Biochemist: The target is a DUF3011 domain-containing protein from Xanthomonadales.

Its sequence: MRCGVPEYWRGVRLVQQTSHAACVEGRSWGFDRAGIWVDKGCGGVFAAAGGWQPGPDWNRDFVVSCGSPQYRYYFCQVDVGARGRVLLQRQNSDSACVEGRTWGWNRAGIWVDKGCGAQFLVTRRW

The starting nanobody, numbered sequentially along the chain: QVQLVETGGGLVQPGGSLKLSCAASGSISSFVFMGWYRQAPGKQRELVATMVDDRAGISEDSVKGRFTISRDNAKNTVYLQMNSLKPEDTAVYYCNAAPRRSTGEEYWGQGTQVTVSS

This is the structural model for those sequences.
């Protein structure tokens, strides 16, 4: 049986065993990029171990729509990561989307202005 | 050139509180984004809490309800109030900022150590 965890988890610890059957890491429970697995009757309460880290599959590509309502500056918050990038995939607005002038990005998101509205491809990477 | 300096770290018992400060050498109103990241030994730097303009943005799930980000424009400082601290919160905490019309540039502080230990 598997349980999903937030993508930010890089490690897991067993906080409390709730089953009669033994919970032994690597034998009756474990953690991998697919989440927490339990077997052989193990049950327990699990929590993130150590400091926060991205979980399995945190690196992924996805599309974000971001537009400049009323031709005003707007910031669409999205976690791009340290080694990620943002590319203009498709302009939706009549107003031009020009990187550096009417849109741009940083690790925390995408800014748009002057009526730029588009779909952006985010290649999120740590 | 903008510089960010974090203060307020230290040693605290589980359940305790700390307030981190990030002082900027320039006006923080020029940034669209300011945020706190943390890095535990041997781990990658992770997002903790963000502020977009004067509003709180994203926060990491494990800190929701415990950490609050705020700003004081007159002091050019962003704060992270950290309550109900847990050993898992032990890390170096970094302040990060990006200009409103960034094309990839960002600024980082040098970090402040937070240790949660009984």
């Amino acid at each position: 049986m598997r349980c999903g965890v937030p993508e930010y988890w890089r490690g897991v610890r067993l906080v409390q065993q709730t089953s009669h059957a033994a919970c032994v890491e690597g034998r009756s429970w474990g953690f991998d990029r697919a989440g927490i697995w339990v077997d052989k009757g193990c049950g327990g309460v699990f929590a993130a171990a150590g400091g926060w880290q991205p979980g399995p599959d945190w690196n992924r590509d996805f599309v974000v729509s971001c537009g400049s309502p009323q031709y005003r500056y707007y910031f669409c918050q999205v976690d791009v990561g340290a080694r990620g990038r943002v590319l203009l995939q498709r302009q939706n607005s009549d107003s031009a989307c020009v990187e550096g002038r009417t849109w741009g990005w940083n690790r925390a998101g995408i800014w748009v202005d002057k009526g730029c509205g588009a779909q952006f491809l985010v290649t999120r990477r740590w | 050139q903008v510089q960010l300096v974090e203060t307020g770290g230290g040693l605290v018992q589980p359940g305790g509180s700390l307030k981190l400060s990030c002082a900027a050498s320039g006006s923080i109103s020029s940034f669209v984004f300011m945020g706190w990241y943390r890095q535990a030994p041997g781990k990658q730097r992770e997002l903790v809490a963000t502020m977009v303009d004067d509003r709180a943005g994203i926060s990491e799930d494990s800190v929701k309800g415990r950490f609050t980000i705020s700003r004081d424009n007159a002091k050019n400082t962003v704060y992270l109030q950290m309550n109900s601290l847990k050993p898992e919160d032990t890390a170096v905490y970094y302040c990060n900022a990006a200009p409103r019309r960034s094309t990839g540039e960002e600024y980082w502080g040098q970090g402040t150590q937070v240790t949660v230990s009984s």

Structural biologist: Every structure and binding outcome here is a computational prediction, not a measurement.

Biochemist: What does F33S/V52T/G57N/R100L do to the nanobody?

Structural biologist: These swaps span all three CDR loops. The starting design has no reliable placement on the target, so the old residues have no contacts to cite. The variant is predicted to bind worse. It also lacks a clear placement, and no single swap can be blamed.

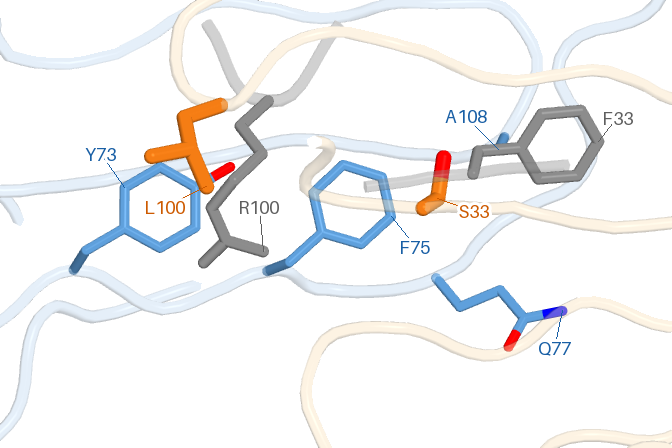
The R100L and F33S swaps near target Tyr73, Phe75, Gln77 and Ala108, with old side chains gray, new ones orange and target residues blue. In every panel, a dashed line is a polar contact in that particular model; the text follows the consensus of the predictions, so the two can differ.

Biochemist: What about R100Y alone?

Structural biologist: Binder Arg100, in CDR3, has no defined partner, and replacing it with tyrosine lowers predicted affinity. The docking stays uncertain, so contacts offer no explanation.

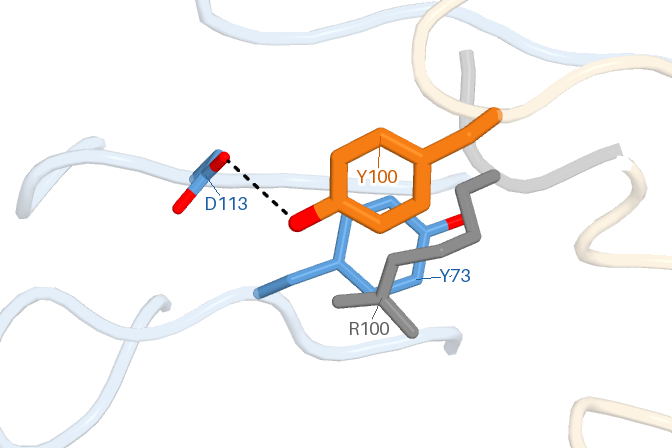
The R100Y swap with target Tyr73 and Asp113.

Biochemist: And V32I, in CDR1?

Structural biologist: Binder Val32 likewise has no assignable contacts. The extra carbon is predicted to be tolerated, with little change. Ile32 rests against target Phe75, but the starting design remains the current lead.

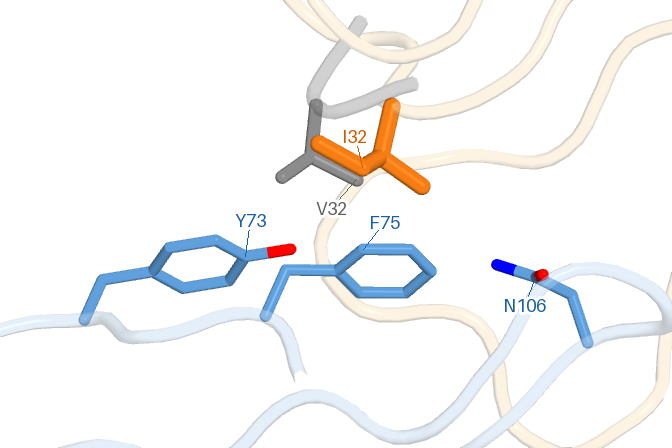
The V32I swap with target Tyr73, Phe75 and Asn106.

Biochemist: How does F33G/V52L/G57D/G104P fare?

Structural biologist: Again all three loops change, at positions without established partners. This variant underperforms in silico. Its position on the target is too uncertain to say why.

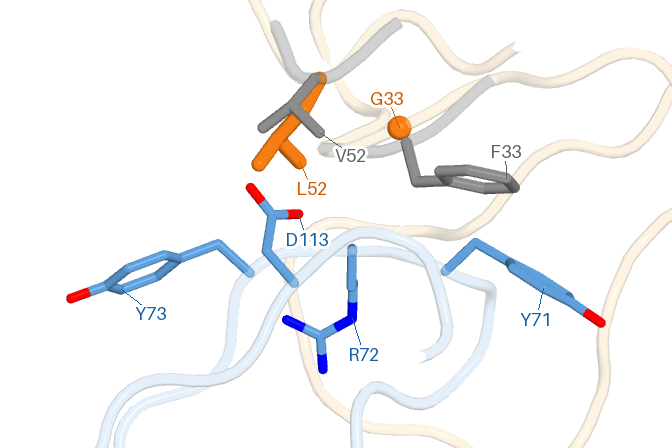
V52L and F33G near target Tyr71, Arg72, Tyr73 and Asp113, with the old binder laid onto the new pose.

Biochemist: What happens with A98I?

Structural biologist: Binder Ala98 is a small CDR3 residue, also without defined contacts. The variant is predicted to bind far better and becomes the current lead. The nanobody now has a definite pose, with Ile98 against Asn106 and Ala108 of the target. The larger, branched side chain probably fills space that alanine cannot, helping to seat the loop.

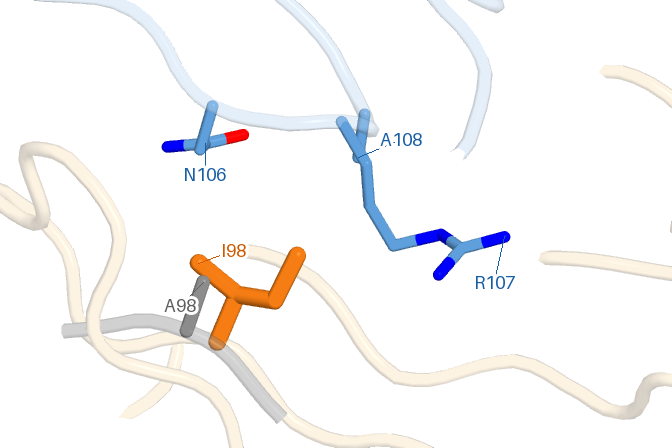
The A98I swap with target Asn106, Arg107 and Ala108.

Biochemist: With Ile98 in place, what does R101H do?

Structural biologist: Binder Arg101, in CDR3, lies against target Tyr73 and Trp111, makes a backbone hydrogen bond to Trp111 and forms a salt bridge with Asp113. The swap is predicted to be damaging. His101 keeps both aromatic contacts, but the salt bridge becomes a hydrogen bond and the bond to Trp111 goes. Binder Ser102 also loses its backbone bond to target Asn106. That thinner polar network may explain the drop.

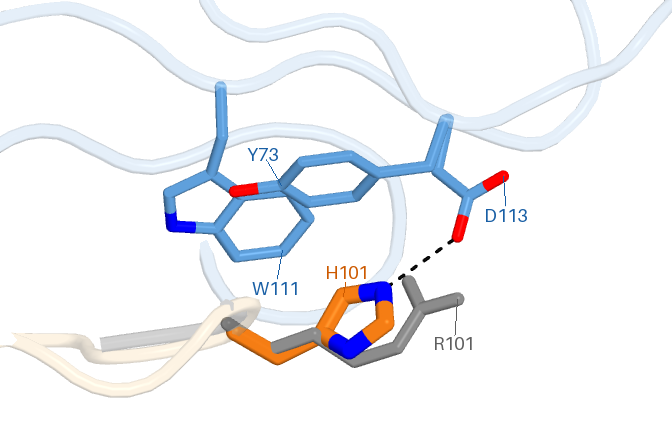
R101H near target Tyr73, Trp111 and Asp113, with the old binder laid onto the new pose.

Biochemist: How does V32I behave on this background?

Structural biologist: Binder Val32 now contacts target Tyr73 and Phe75. With isoleucine, predicted affinity is far lower. Ile32 meets the same rings, but the nanobody shifts. Its Asn96 and Glu106 gain polar contacts with target Arg107, while its Thr50 and Ile58 lose hydrogen bonds to target Gln77 and its Val52 leaves Phe75. Extra bulk that is harmless in the starting design seems to pry CDR2 away from a seated interface.

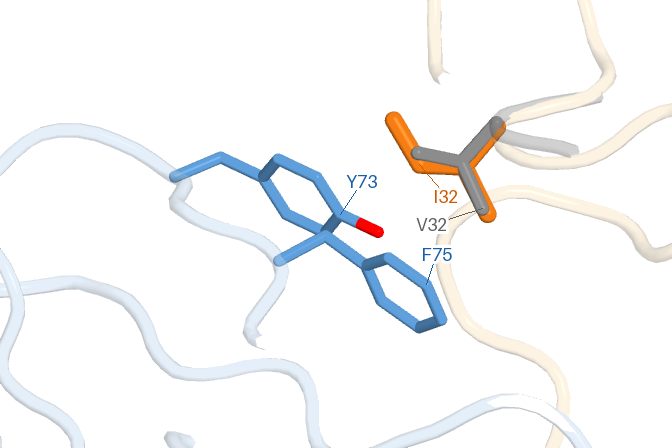
V32I beside target Tyr73 and Phe75, with the old binder superimposed on the new pose.

Biochemist: What about T50V, in CDR2?

Structural biologist: Binder Thr50 hydrogen-bonds to target Gln77. The variant underperforms the current lead in silico. Valine is similar in size but has no hydroxyl, and it only grazes Gln77. The pose moves and binder Ile58 loses Gln77 too, although binder Arg55 reaches target Tyr74 and Phe75, and binder Asn96 bonds to target Arg107. The hydroxyl likely helps hold CDR2 on the glutamine.

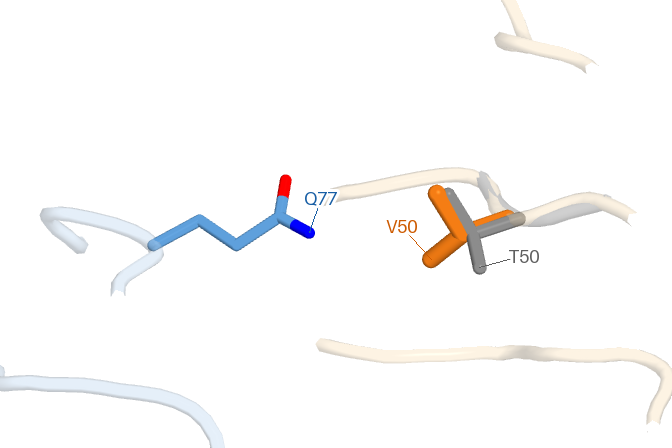
T50V beside target Gln77, with the old binder laid onto the new pose.

Biochemist: And G57Q/I58N/R101M/T103I?

Structural biologist: In the binder's CDR2, Gly57 brushes target Gln77, while Ile58 leans on it and makes a backbone hydrogen bond. In CDR3, Arg101 has the contacts described earlier, and Thr103 skims target Gly104, Trp105 and Trp111. The combination is predicted to be severely damaging.

Gln57 still brushes Gln77, Asn58 has no lasting contact, and Ile103 just reaches target Gly100. Met101 keeps the aromatic packing but neither polar bond. The shifted nanobody gains a salt bridge from Glu106 to target Arg107, but its Gln44, Thr50 and Ser102 lose contacts with target Trp126, Gln77 and Asn106, respectively. Losing several anchors is a plausible cause, though the swaps cannot be separated.

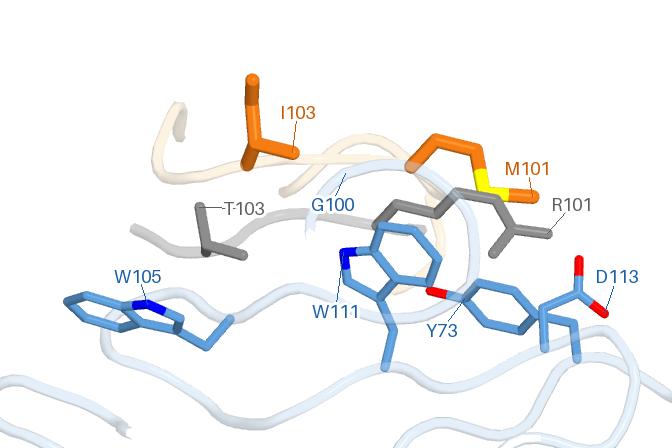
R101M and T103I near target Tyr73, Gly100, Trp105, Trp111 and Asp113, with the old binder laid onto the new pose.

Biochemist: What does G104A do?

Structural biologist: Binder Gly104, in CDR3, only lightly contacts target Trp105 and Asn106. With alanine there, the nanobody is predicted to bind far worse. Ala104 has no stable partner, while binder Lys43 and Glu46 pick up target Gly51 and Trp52. These contacts don't explain so large a loss. Perhaps the loop needs a backbone shape that glycine adopts more easily.

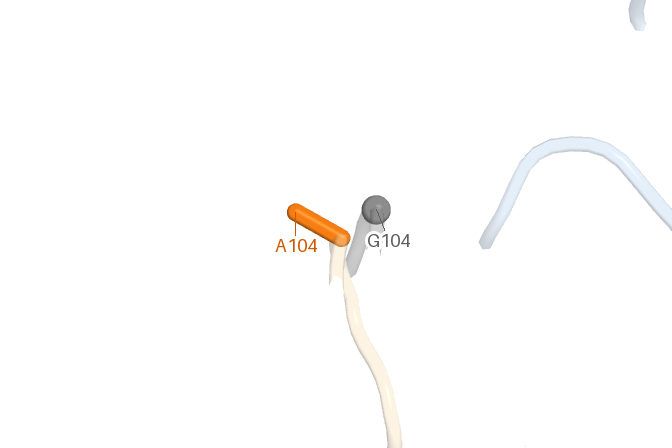
The G104A swap, with no target residue close enough to be drawn.

Biochemist: How about D54G/A56P/I58L/R101H?

Structural biologist: Binder Asp54 and Ala56, in CDR2, make no persistent contacts. Ile58 holds target Gln77, and Arg101 engages target Tyr73, Trp111 and Asp113. This set is predicted to be advantageous, and all four swaps join the current lead.

Leu58 keeps the packing and backbone bond with Gln77 and adds target Gln16. His101 sits against both rings and hydrogen-bonds to Asp113. Gly54 and Pro56 have no steady partners but might reshape their loop. Since R101H alone underperforms, the gain presumably depends on the CDR2 swaps, though none is isolated.

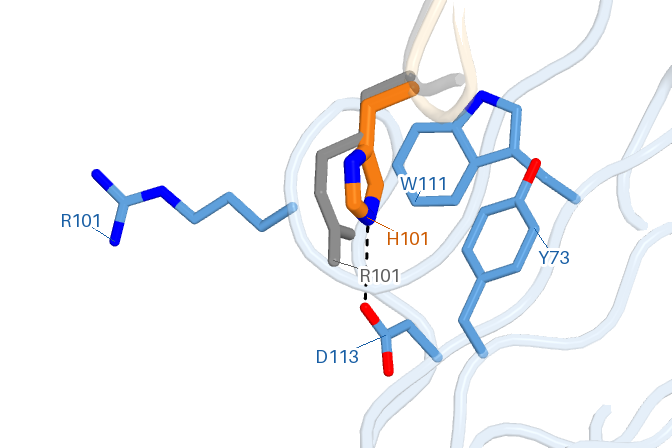
The binder's R101H swap with the target's Tyr73, Arg101, Trp111 and Asp113.

Biochemist: What follows from H101M?

Structural biologist: Binder His101 has those two aromatic contacts and the bond to target Asp113. Predicted affinity is lower with methionine. It still lies against target Tyr73 and Trp111 but loses the hydrogen bond, suggesting that this position benefits from a donor for the carboxylate as well as from packing.

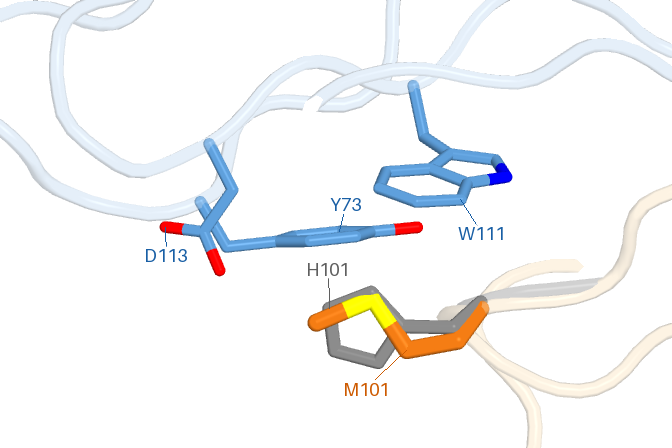
The H101M swap with target Tyr73, Trp111 and Asp113.

Biochemist: And R100Y on the current lead?

Structural biologist: Binder Arg100 rests on target Tyr73 and makes a backbone hydrogen bond to it. The variant outperforms the current lead in silico and replaces it. Tyr100 stays against Tyr73, while the backbone bond now comes from binder His101. One aromatic ring may suit another better than arginine does. The same swap underperforms in the starting design, so the benefit apparently needs a loop that is already positioned.

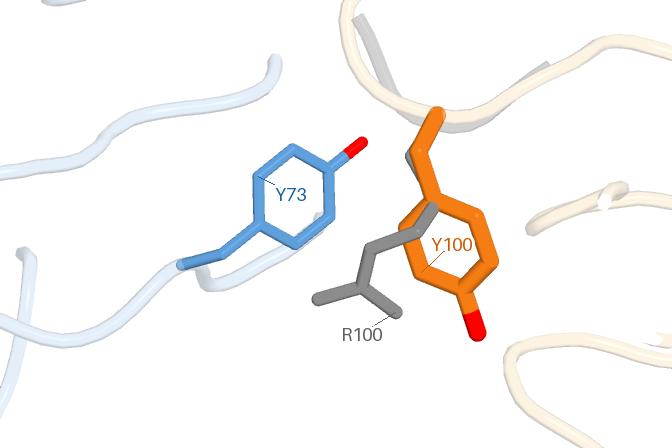
The R100Y swap beside target Tyr73.

Biochemist: What about L58S?

Structural biologist: Binder Leu58 covers target Gln77 and bonds to it through the backbone. The serine variant is predicted to bind worse. Ser58 hydrogen-bonds to Gln77, but the packing disappears, as does the bond from binder Thr50. Binder Phe33 gains target Phe75 and Gln77, and binder Thr103 gains target Trp111, without making up the difference. A bulky nonpolar side chain probably helps keep the glutamine and its partners aligned.

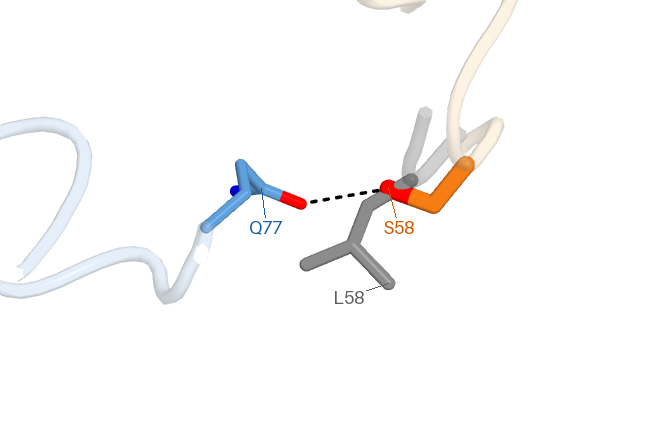
L58S beside target Gln77, with the old binder superimposed on the new pose.

Biochemist: What does H101Y do?

Structural biologist: Binder His101 contacts target Tyr73 and Trp111, with a backbone bond to Tyr73 and a hydrogen bond to Asp113. Tyrosine is predicted to be tolerated, leaving binding about level, so the current lead keeps histidine. Tyr101 retains those interactions and adds a backbone bond to Trp111 and packing against Asp113, while binder Val32 loses Tyr73. Either ring seems able to combine packing with hydrogen donation.

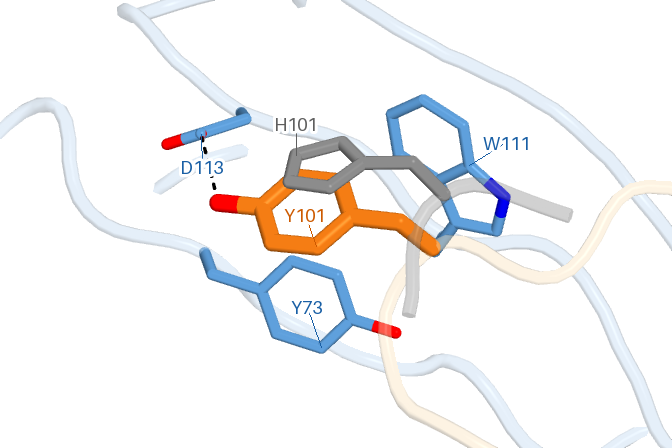
The H101Y swap with target Tyr73, Trp111 and Asp113.

Biochemist: Which design is best overall?

Structural biologist: The one carrying D54G/A56P/I58L/A98I/R100Y/R101H. It is predicted to bind far better than the start, with a confidently modelled interface.

Its sequence: QVQLVETGGGLVQPGGSLKLSCAASGSISSFVFMGWYRQAPGKQRELVATMVDGRPGLSEDSVKGRFTISRDNAKNTVYLQMNSLKPEDTAVYYCNAIPYHSTGEEYWGQGTQVTVSS

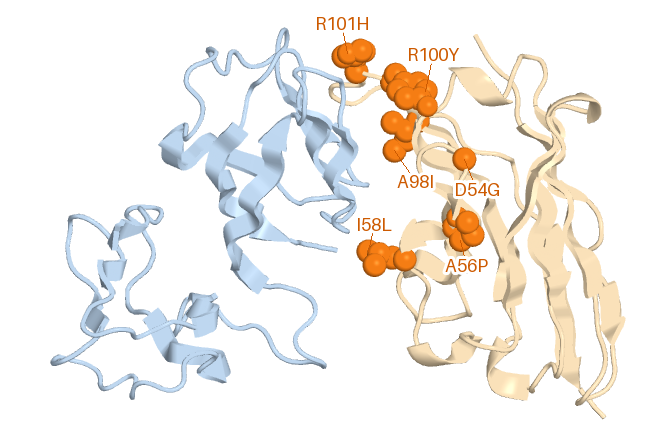
The whole final complex, with the target pale blue, the binder pale orange and side chains that differ from the start as orange spheres.

Biochemist: So what does this target want from a binder?

Structural biologist: In CDR3, the predictions favor a bulky nonpolar residue, Ile98, against target Asn106 and, once the loop is seated, an aromatic Tyr100 on target Tyr73. Binder position 101 should pack against target Tyr73 and Trp111 while offering Asp113 a polar partner. Arginine outperforms histidine in the direct comparison, and tyrosine matches histidine on a later background. Binder Ser102 adds backbone bonds to target Asn106 and Trp111, and binder Glu106 and Trp108 engage target Arg107.

In CDR2, they favor the Thr50 hydroxyl and nonpolar Val52 and Leu58 around target Gln77. In CDR1, compact Val32 fits target Tyr73 and Phe75, and Phe33 meets target Ala108. The framework contributes too, with Gln44 and Glu46 on target Trp126 and Leu47 on target Asp79.

The predictions argue against enlarging binder Val32 or Gly104 in the seated pose, removing the hydroxyl at 50, putting a small polar residue at 58, or leaving target Asp113 without a hydrogen bond donor.